Side-chain swaps in a nanobody against 4a-hydroxytetrahydrobiopterin dehydratase

The starting design is a nanobody (VHH) modelled with all three CDR loops against a 4a-hydroxytetrahydrobiopterin dehydratase from Gammaproteobacteria. Every structure and binding effect here comes from computation, not measurement.

Target sequence: MQLPTIHESWRLERNATGLARQFSFESYSQTRRFLDALADLSEREGYYPNLNFNRTQVNVGIEADAKTLGSKEYGFAAQTDTLISDRLVDEGE

Starting nanobody: QVQLVETGGGLVQPGGSLRLSCTASGFTSSNSLYTWYRQAPGKQRELVAVIFGRKGFTNYTDSVRGRFTISRDNTKNMVYLQMNSLKPEDTAVYYCNVDFDDSWGQGTQVTVSS

Structure prediction before any mutation:
């Protein structure tokens, strides 16, 4: 099984049916850029993660519908990981 | 500073519906993030629903998912909460908020009772 590589901060949830990661930011502006990018990703992929967030923190939850995490869920997590790297470099101005 | 006015609350029987409206003014934009919160007597204010992003990404607390629908009209800086299949535990004062600002309106009371 070739699962995409995901950041080490993703945690397996309850019986390995979900992935969760907390993202922390220095400002609401950074948080909003991440949220907007995540919303765009969700629309492109047709998958909408569970979100719990405030001005500086976003908890992203990915839950498998088929009771087993697979390449779809790991792929979404991996794409989510790339949003902060690109944002930090591009938004440094 | 943001000013928020919530309307549409009232008394309704279990299983009924209400539509809440919120007008936001002061500092808002076409890309503002809107939330609905609620606070029952003796409880903390809790998030109910959020809408944000260009295409209108929505998310809901588990207890209302499938029963409540958040929507917005960016041209009027309005946000709405359609509340269906209301239950007594939905009784609360409902508040809207913009971009997690510290400003709050007076809220609108929703009471679900037979």
């Amino acid at each position: 099984m070739q699962l995409p590589t995901i950041h080490e901060s993703w945690r397996l949830e309850r019986n390995a049916t979900g992935l969760a990661r907390q993202f922390s930011f220095e400002s609401y502006s950074q948080t909003r850029r991440f949220l907007d990018a995540l919303a765009d990703l969700s629309e492109r992929e047709g998958y909408y993660p569970n979100l719990n967030f405030n001005r500086t923190q976003v908890n992203v939850g990915i839950e498998a519908d088929a009771k087993t995490l697979g390449s779809k869920e790991y792929g979404f997590a991996a794409q989510t990981d790339t949003l902060i790297s690109d944002r930090l470099v591009d938004e440094g101005e | 500073q943001v000013q928020l006015v919530e309307t549409g609350g009232g008394l309704v029987q279990p299983g009924g519906s209400l539509r809440l409206s919120c007008t936001a003014s002061g500092f808002t934009s076409s890309n503002s993030l809107y939330t609905w919160y609620r606070q029952a007597p003796g409880k903390q204010r809790e998030l109910v629903a959020v809408i944000f992003g260009r295409k209108g990404f929505t998310n809901y607390t588990d207890s209302v998912r499938g029963r409540f629908t958040i929507s917005r009209d960016n041209t009027k800086n309005m946000v709405y909460l359609q509340m269906n299949s209301l239950k007594p535990e939905d009784t609360a004062v409902y508040y809207c908020n913009v971009d997690f600002d510290d400003s709050w309106g007076q809220g609108t009371q929703v009471t679900v009772s037979s």

Numbering is sequential along each chain, not by an antibody scheme, and all swaps are in the nanobody. Its L33, V50, F52 and F57 cover a largely hydrophobic patch formed by the target's helix residues L35 and A39 and strand residues L51 and F53. Nanobody F100 rests on target Y28, F53, N54 and R55. Salt bridges join nanobody R54 to target D40 and nanobody D99 to target R32. This design is the first lead.

1. The first variant combines F52Y and D99N. F52, in CDR2, lies against target L35, A39, L51 and F53, while D99, in CDR3, hydrogen-bonds to target Y28 and pairs with R32. Together the swaps are expected to hurt badly. No reliable binding arrangement emerges. A hydroxyl in a nonpolar site or the lost charge could be responsible, and this variant cannot separate them.

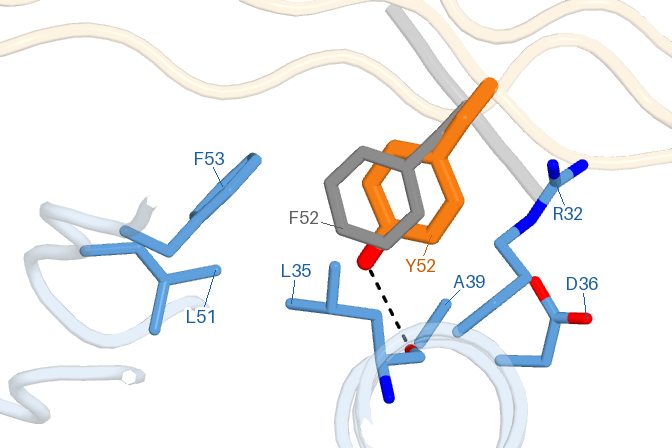
F52Y is shown with the old side chain in gray, the new one in orange, and target residues including L35, A39, L51 and F53 in blue. These views use one predicted model apiece and draw its polar contacts as dashes; the discussion ignores those that don't recur across predictions.

2. F57I replaces a CDR2 ring that touches target A39, S42, Y48, P49 and L51. The swap is expected to hurt severely, and the nanobody can no longer be placed with confidence. Isoleucine is hydrophobic too, but probably cannot span helix, loop and strand as the flat ring does.

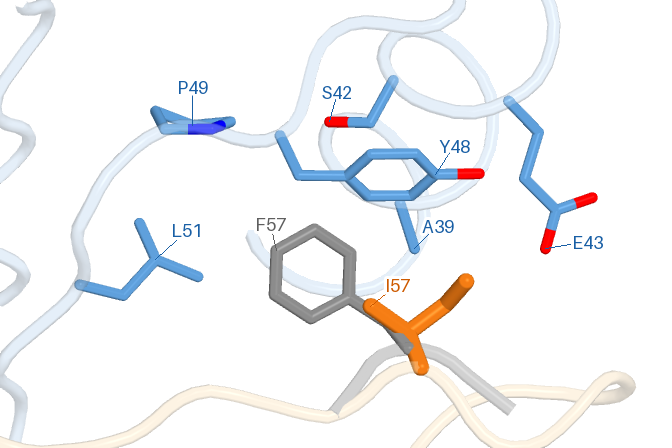
F57I is shown beside target A39, S42, Y48, P49 and L51.

3. F57S changes the same ring, and D101F changes a CDR3 residue that only grazes target R55. This pair is expected to hurt a great deal. The complex has no dependable geometry. Loss of the ring is a plausible cause, given variant 2, though D101F may contribute.

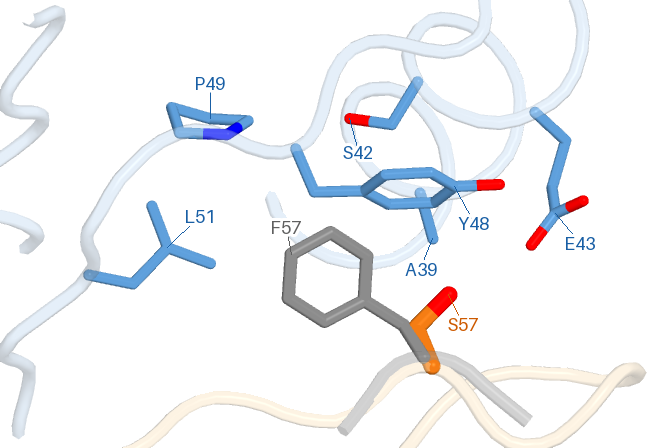
F57S appears with target A39, S42, Y48, P49 and L51.

4. L33F is paired with D99N. L33, in CDR1, sits against target R32 and F53, and D99 engages target Y28 and R32. The combination is expected to hurt badly, leaving no trustworthy model of the complex. Both swaps alter the surroundings of target R32, so crowding, loss of the salt bridge or both may be at work.

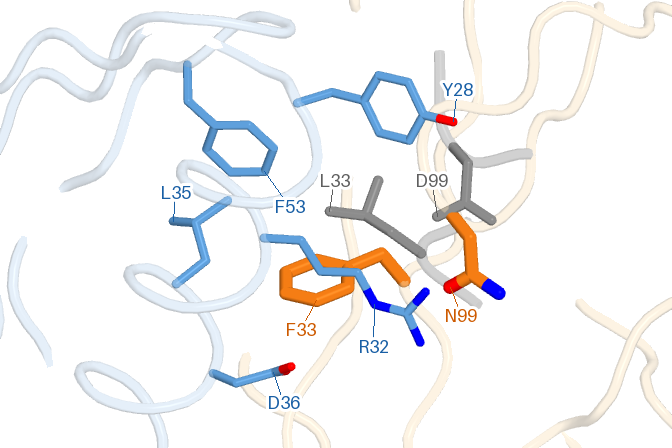
L33F and D99N are drawn near target Y28, R32 and F53.

5. N59I comes with D101S. N59, in CDR2, hydrogen-bonds to the backbone of target L51, while D101 brushes target R55. These swaps are expected to help, and both enter the current lead. I59 gives up the hydrogen bond and lies against target L51 and F53, while S101 stays peripheral. Nanobody V50, F52 and F57 lose contact with target F53, L51 and P49, respectively. Hydrophobic contact at position 59 may outweigh these losses, but removing the charge at 101 could also matter.

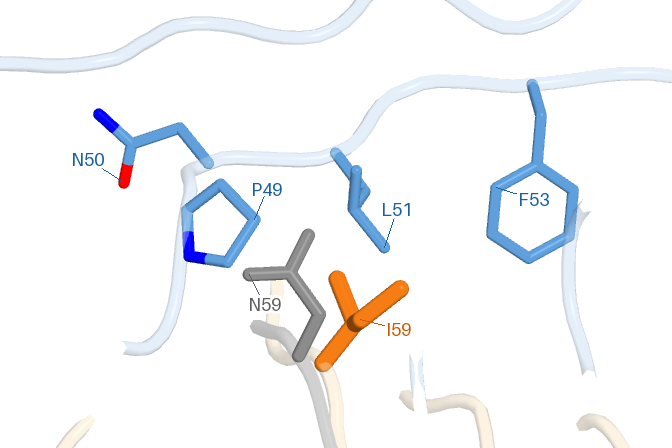
N59I is shown with target P49, N50, L51 and F53.

6. L33D puts an acid in place of the leucine touching target R32 and F53. It is expected to hurt greatly. No convincing placement is found. Although an arginine is nearby, the position probably needs nonpolar contact with that residue's stalk and the neighbouring ring.

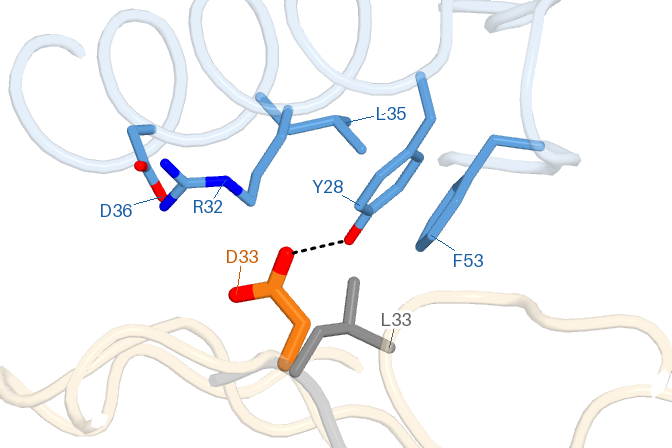
L33D is drawn among target Y28, R32, L35, D36 and F53.

7. L33K brings a positive charge to the same site by target R32 and F53. This too is expected to hurt severely, with the binding mode left uncertain. Repulsion from the arginine may contribute, but the harm from both charges suggests that the site is poorly suited to any charged group.

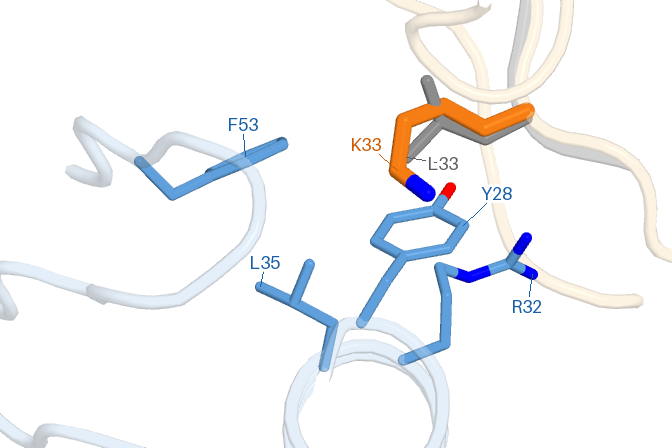
The L33K variant is laid onto the earlier design's pose, near target Y28, R32, L35 and F53.

8. R54E reverses the CDR2 charge paired with target D40, and I59N restores asparagine where isoleucine meets target L51 and F53. Jointly they are expected to hurt badly. E54 has no stable partner, and N59 touches target L51 without its original hydrogen bond. Nanobody N31 loses a hydrogen bond that it makes to target D36 in the current lead, and target F53 loses nanobody F52 while regaining V50. Facing acids and reduced hydrophobic cover are both plausible causes.

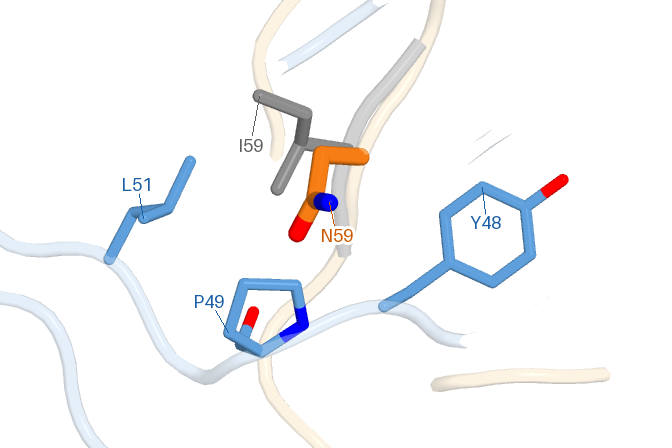
I59N is shown near target Y48, P49 and L51, with the old binder laid onto the new pose.

9. L33I exchanges the leucine against target R32 and F53 for its isomer. Even this is expected to hurt greatly, and no reliable complex results. Isoleucine branches closer to the backbone, so leucine's shape appears to matter as well as its hydrophobicity.

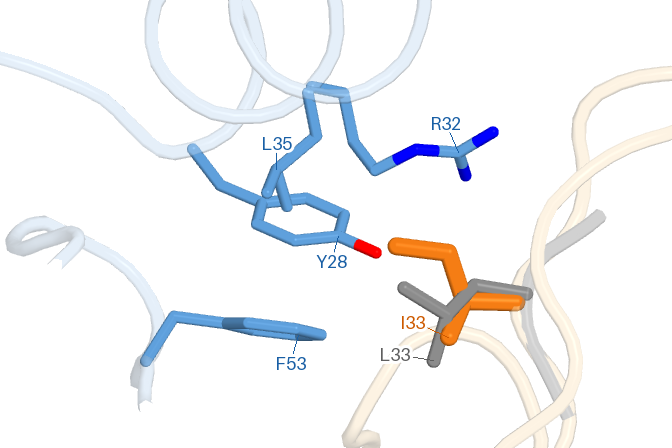
The L33I variant is overlaid on the earlier design's pose, beside target Y28, R32, L35 and F53.

10. F57S now comes alone, at a ring that touches target A39, Y48 and L51 in the current lead. The swap is expected to hurt severely. The nanobody's position becomes uncertain without any accompanying change at 101, which supports the idea that this site needs a broad side chain.

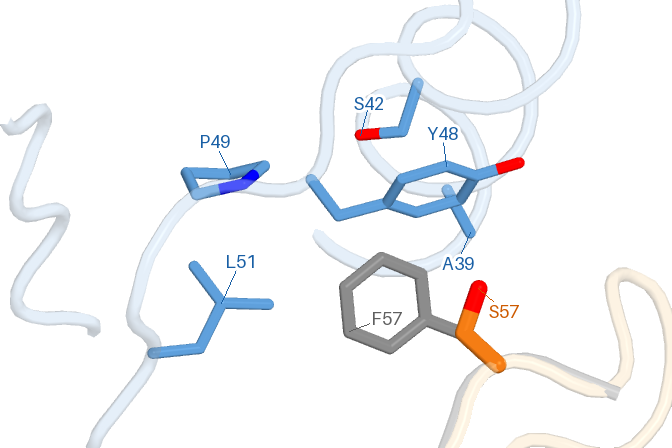
The F57S variant is laid onto the earlier design's pose, with target A39, S42, Y48, P49 and L51.

11. F52Y, also alone, adds a hydroxyl to the ring lying on target L35, A39 and F53. That addition is expected to hurt a great deal. Y52 keeps the same partners, but nanobody F57 trades target L51 for E43. Nanobody K55 gains a salt bridge to target E43, and nanobody V50 regains target F53. These contacts do not readily explain so large an effect, though burying an unpaired hydroxyl might.

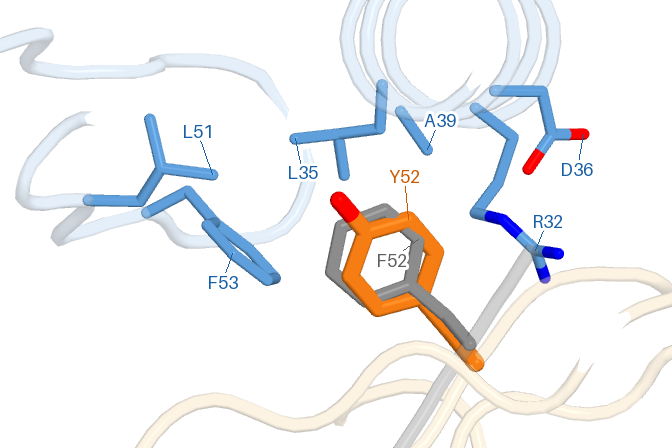
F52Y appears among target R32, L35, D36, A39, L51 and F53.

12. S101R places a long, positive side chain where serine skims target R55. It is expected to help and joins the current lead. R101 still hardly meets the target, while nanobody F52 and F57 recover target L51 and P49, respectively. No direct contact accounts for the gain, which may reflect loop conformation or overall charge.

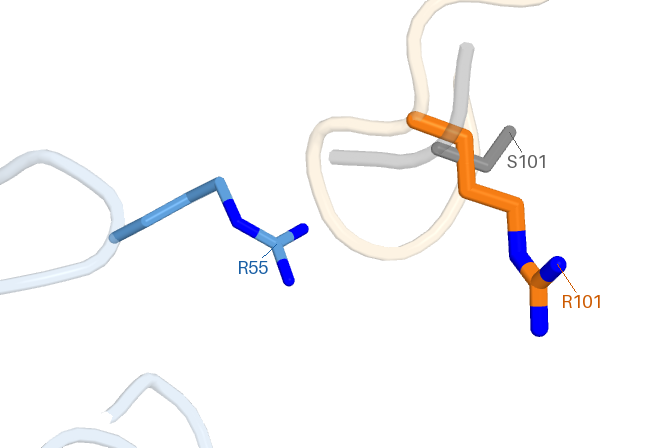
S101R is shown next to target R55.

13. D99E lengthens the acid that pairs with target R32, touches and hydrogen-bonds to Y28, and now also makes a backbone hydrogen bond to target R55. The longer residue is expected to help, so the current lead takes it on. E99 loses the bond to target R55, keeps the other interactions and also lies against target R32. Nanobody V50 again reaches target F53. The extra methylene probably allows a closer fit while preserving the charge pair.

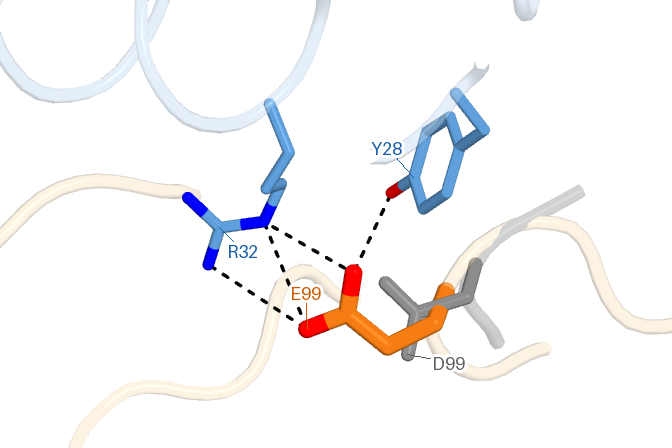
D99E is drawn with target Y28 and R32.

14. E99K reverses the charge that engages target Y28 and R32. The reversal is expected to hurt badly. No credible binding mode remains, probably because attraction to the arginine becomes repulsion.

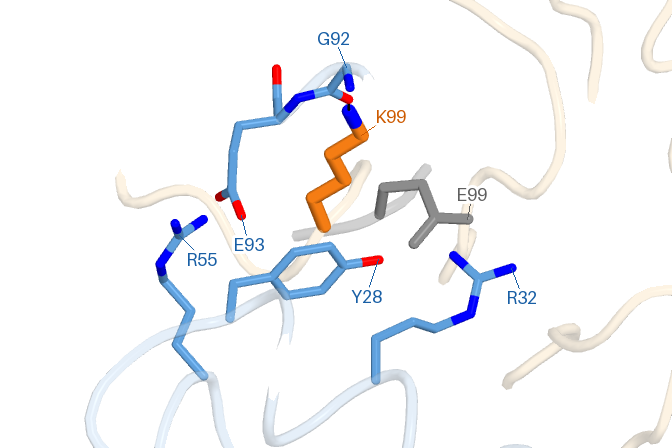
E99K is shown with target residues including Y28, R32 and R55.

15. E99M offers target Y28 and R32 a neutral side chain of similar length to the glutamate they contact. It is expected to hurt severely, and the complex is again poorly defined. Length and nonpolar contact apparently cannot stand in for the carboxylate.

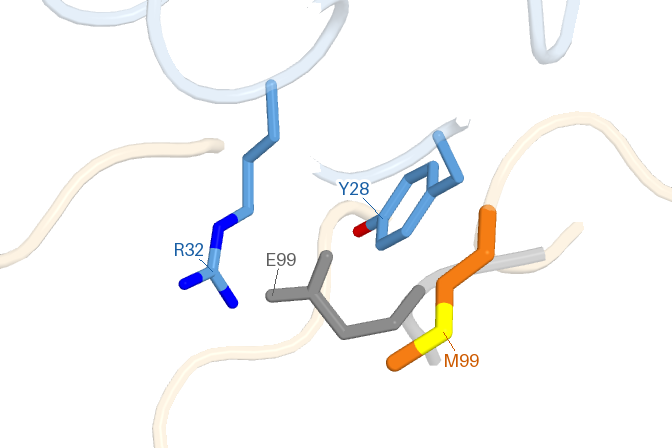
E99M appears beside target Y28 and R32.

16. F52W enlarges the ring resting on target L35, A39, L51 and F53. This swap is expected to hurt, and the current lead stays. W52 keeps those partners and hydrogen-bonds to the backbone of target L35, but nanobody N31, L33 and F57 lose their links to target D36, F53 and P49, respectively. The bulkier ring may displace its neighbours. Tyrosine's larger penalty, on an earlier lead, suggests that an unpaired polar group may cost more here than bulk.

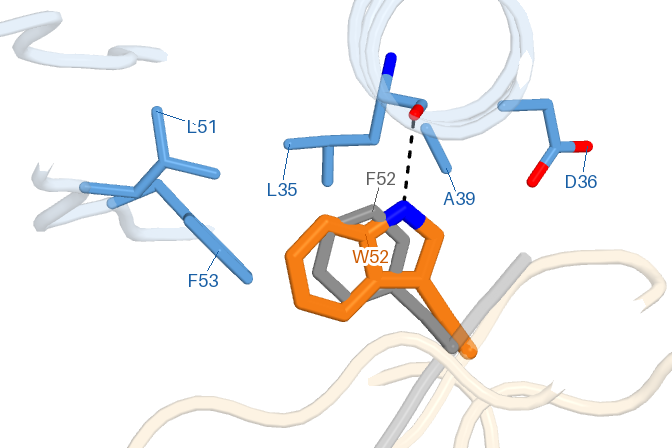
F52W is drawn among target L35, D36, A39, L51 and F53.

The best design overall is variant 13, which carries N59I, D99E and D101R, the last reached by way of serine. It is predicted to bind far better than the starting design, with a confidently modelled interface.

Final nanobody: QVQLVETGGGLVQPGGSLRLSCTASGFTSSNSLYTWYRQAPGKQRELVAVIFGRKGFTIYTDSVRGRFTISRDNTKNMVYLQMNSLKPEDTAVYYCNVEFRDSWGQGTQVTVSS

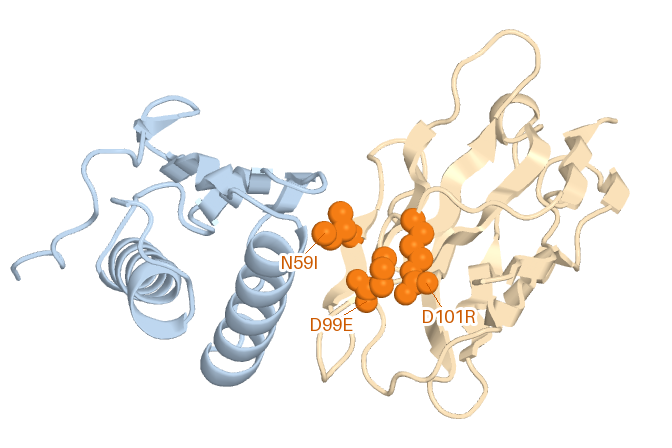
The final complex is shown with the target in pale blue, the nanobody in pale orange, and the side chains that differ from the start as orange spheres.

Against this target, the predictions favor closely fitted hydrophobic side chains over the helix and strand: leucine at nanobody position 33 and phenylalanine at 52 and 57. Isoleucine at 59 appears to suit the same patch, although it is never tested alone. Nanobody F100 covers target Y28, F53 and R55, but is never varied.

Around that patch, they favor an acid at nanobody position 99, preferably glutamate, to meet target Y28 and R32. Arginine at nanobody position 54 complements target D40, though the evidence comes from a double swap, and arginine is preferred to serine at nanobody position 101 for reasons the contacts leave open. The predictions argue against charge or altered branching at 33, a hydroxyl or larger ring at 52, loss of the ring at 57, and a neutral or positive residue at 99.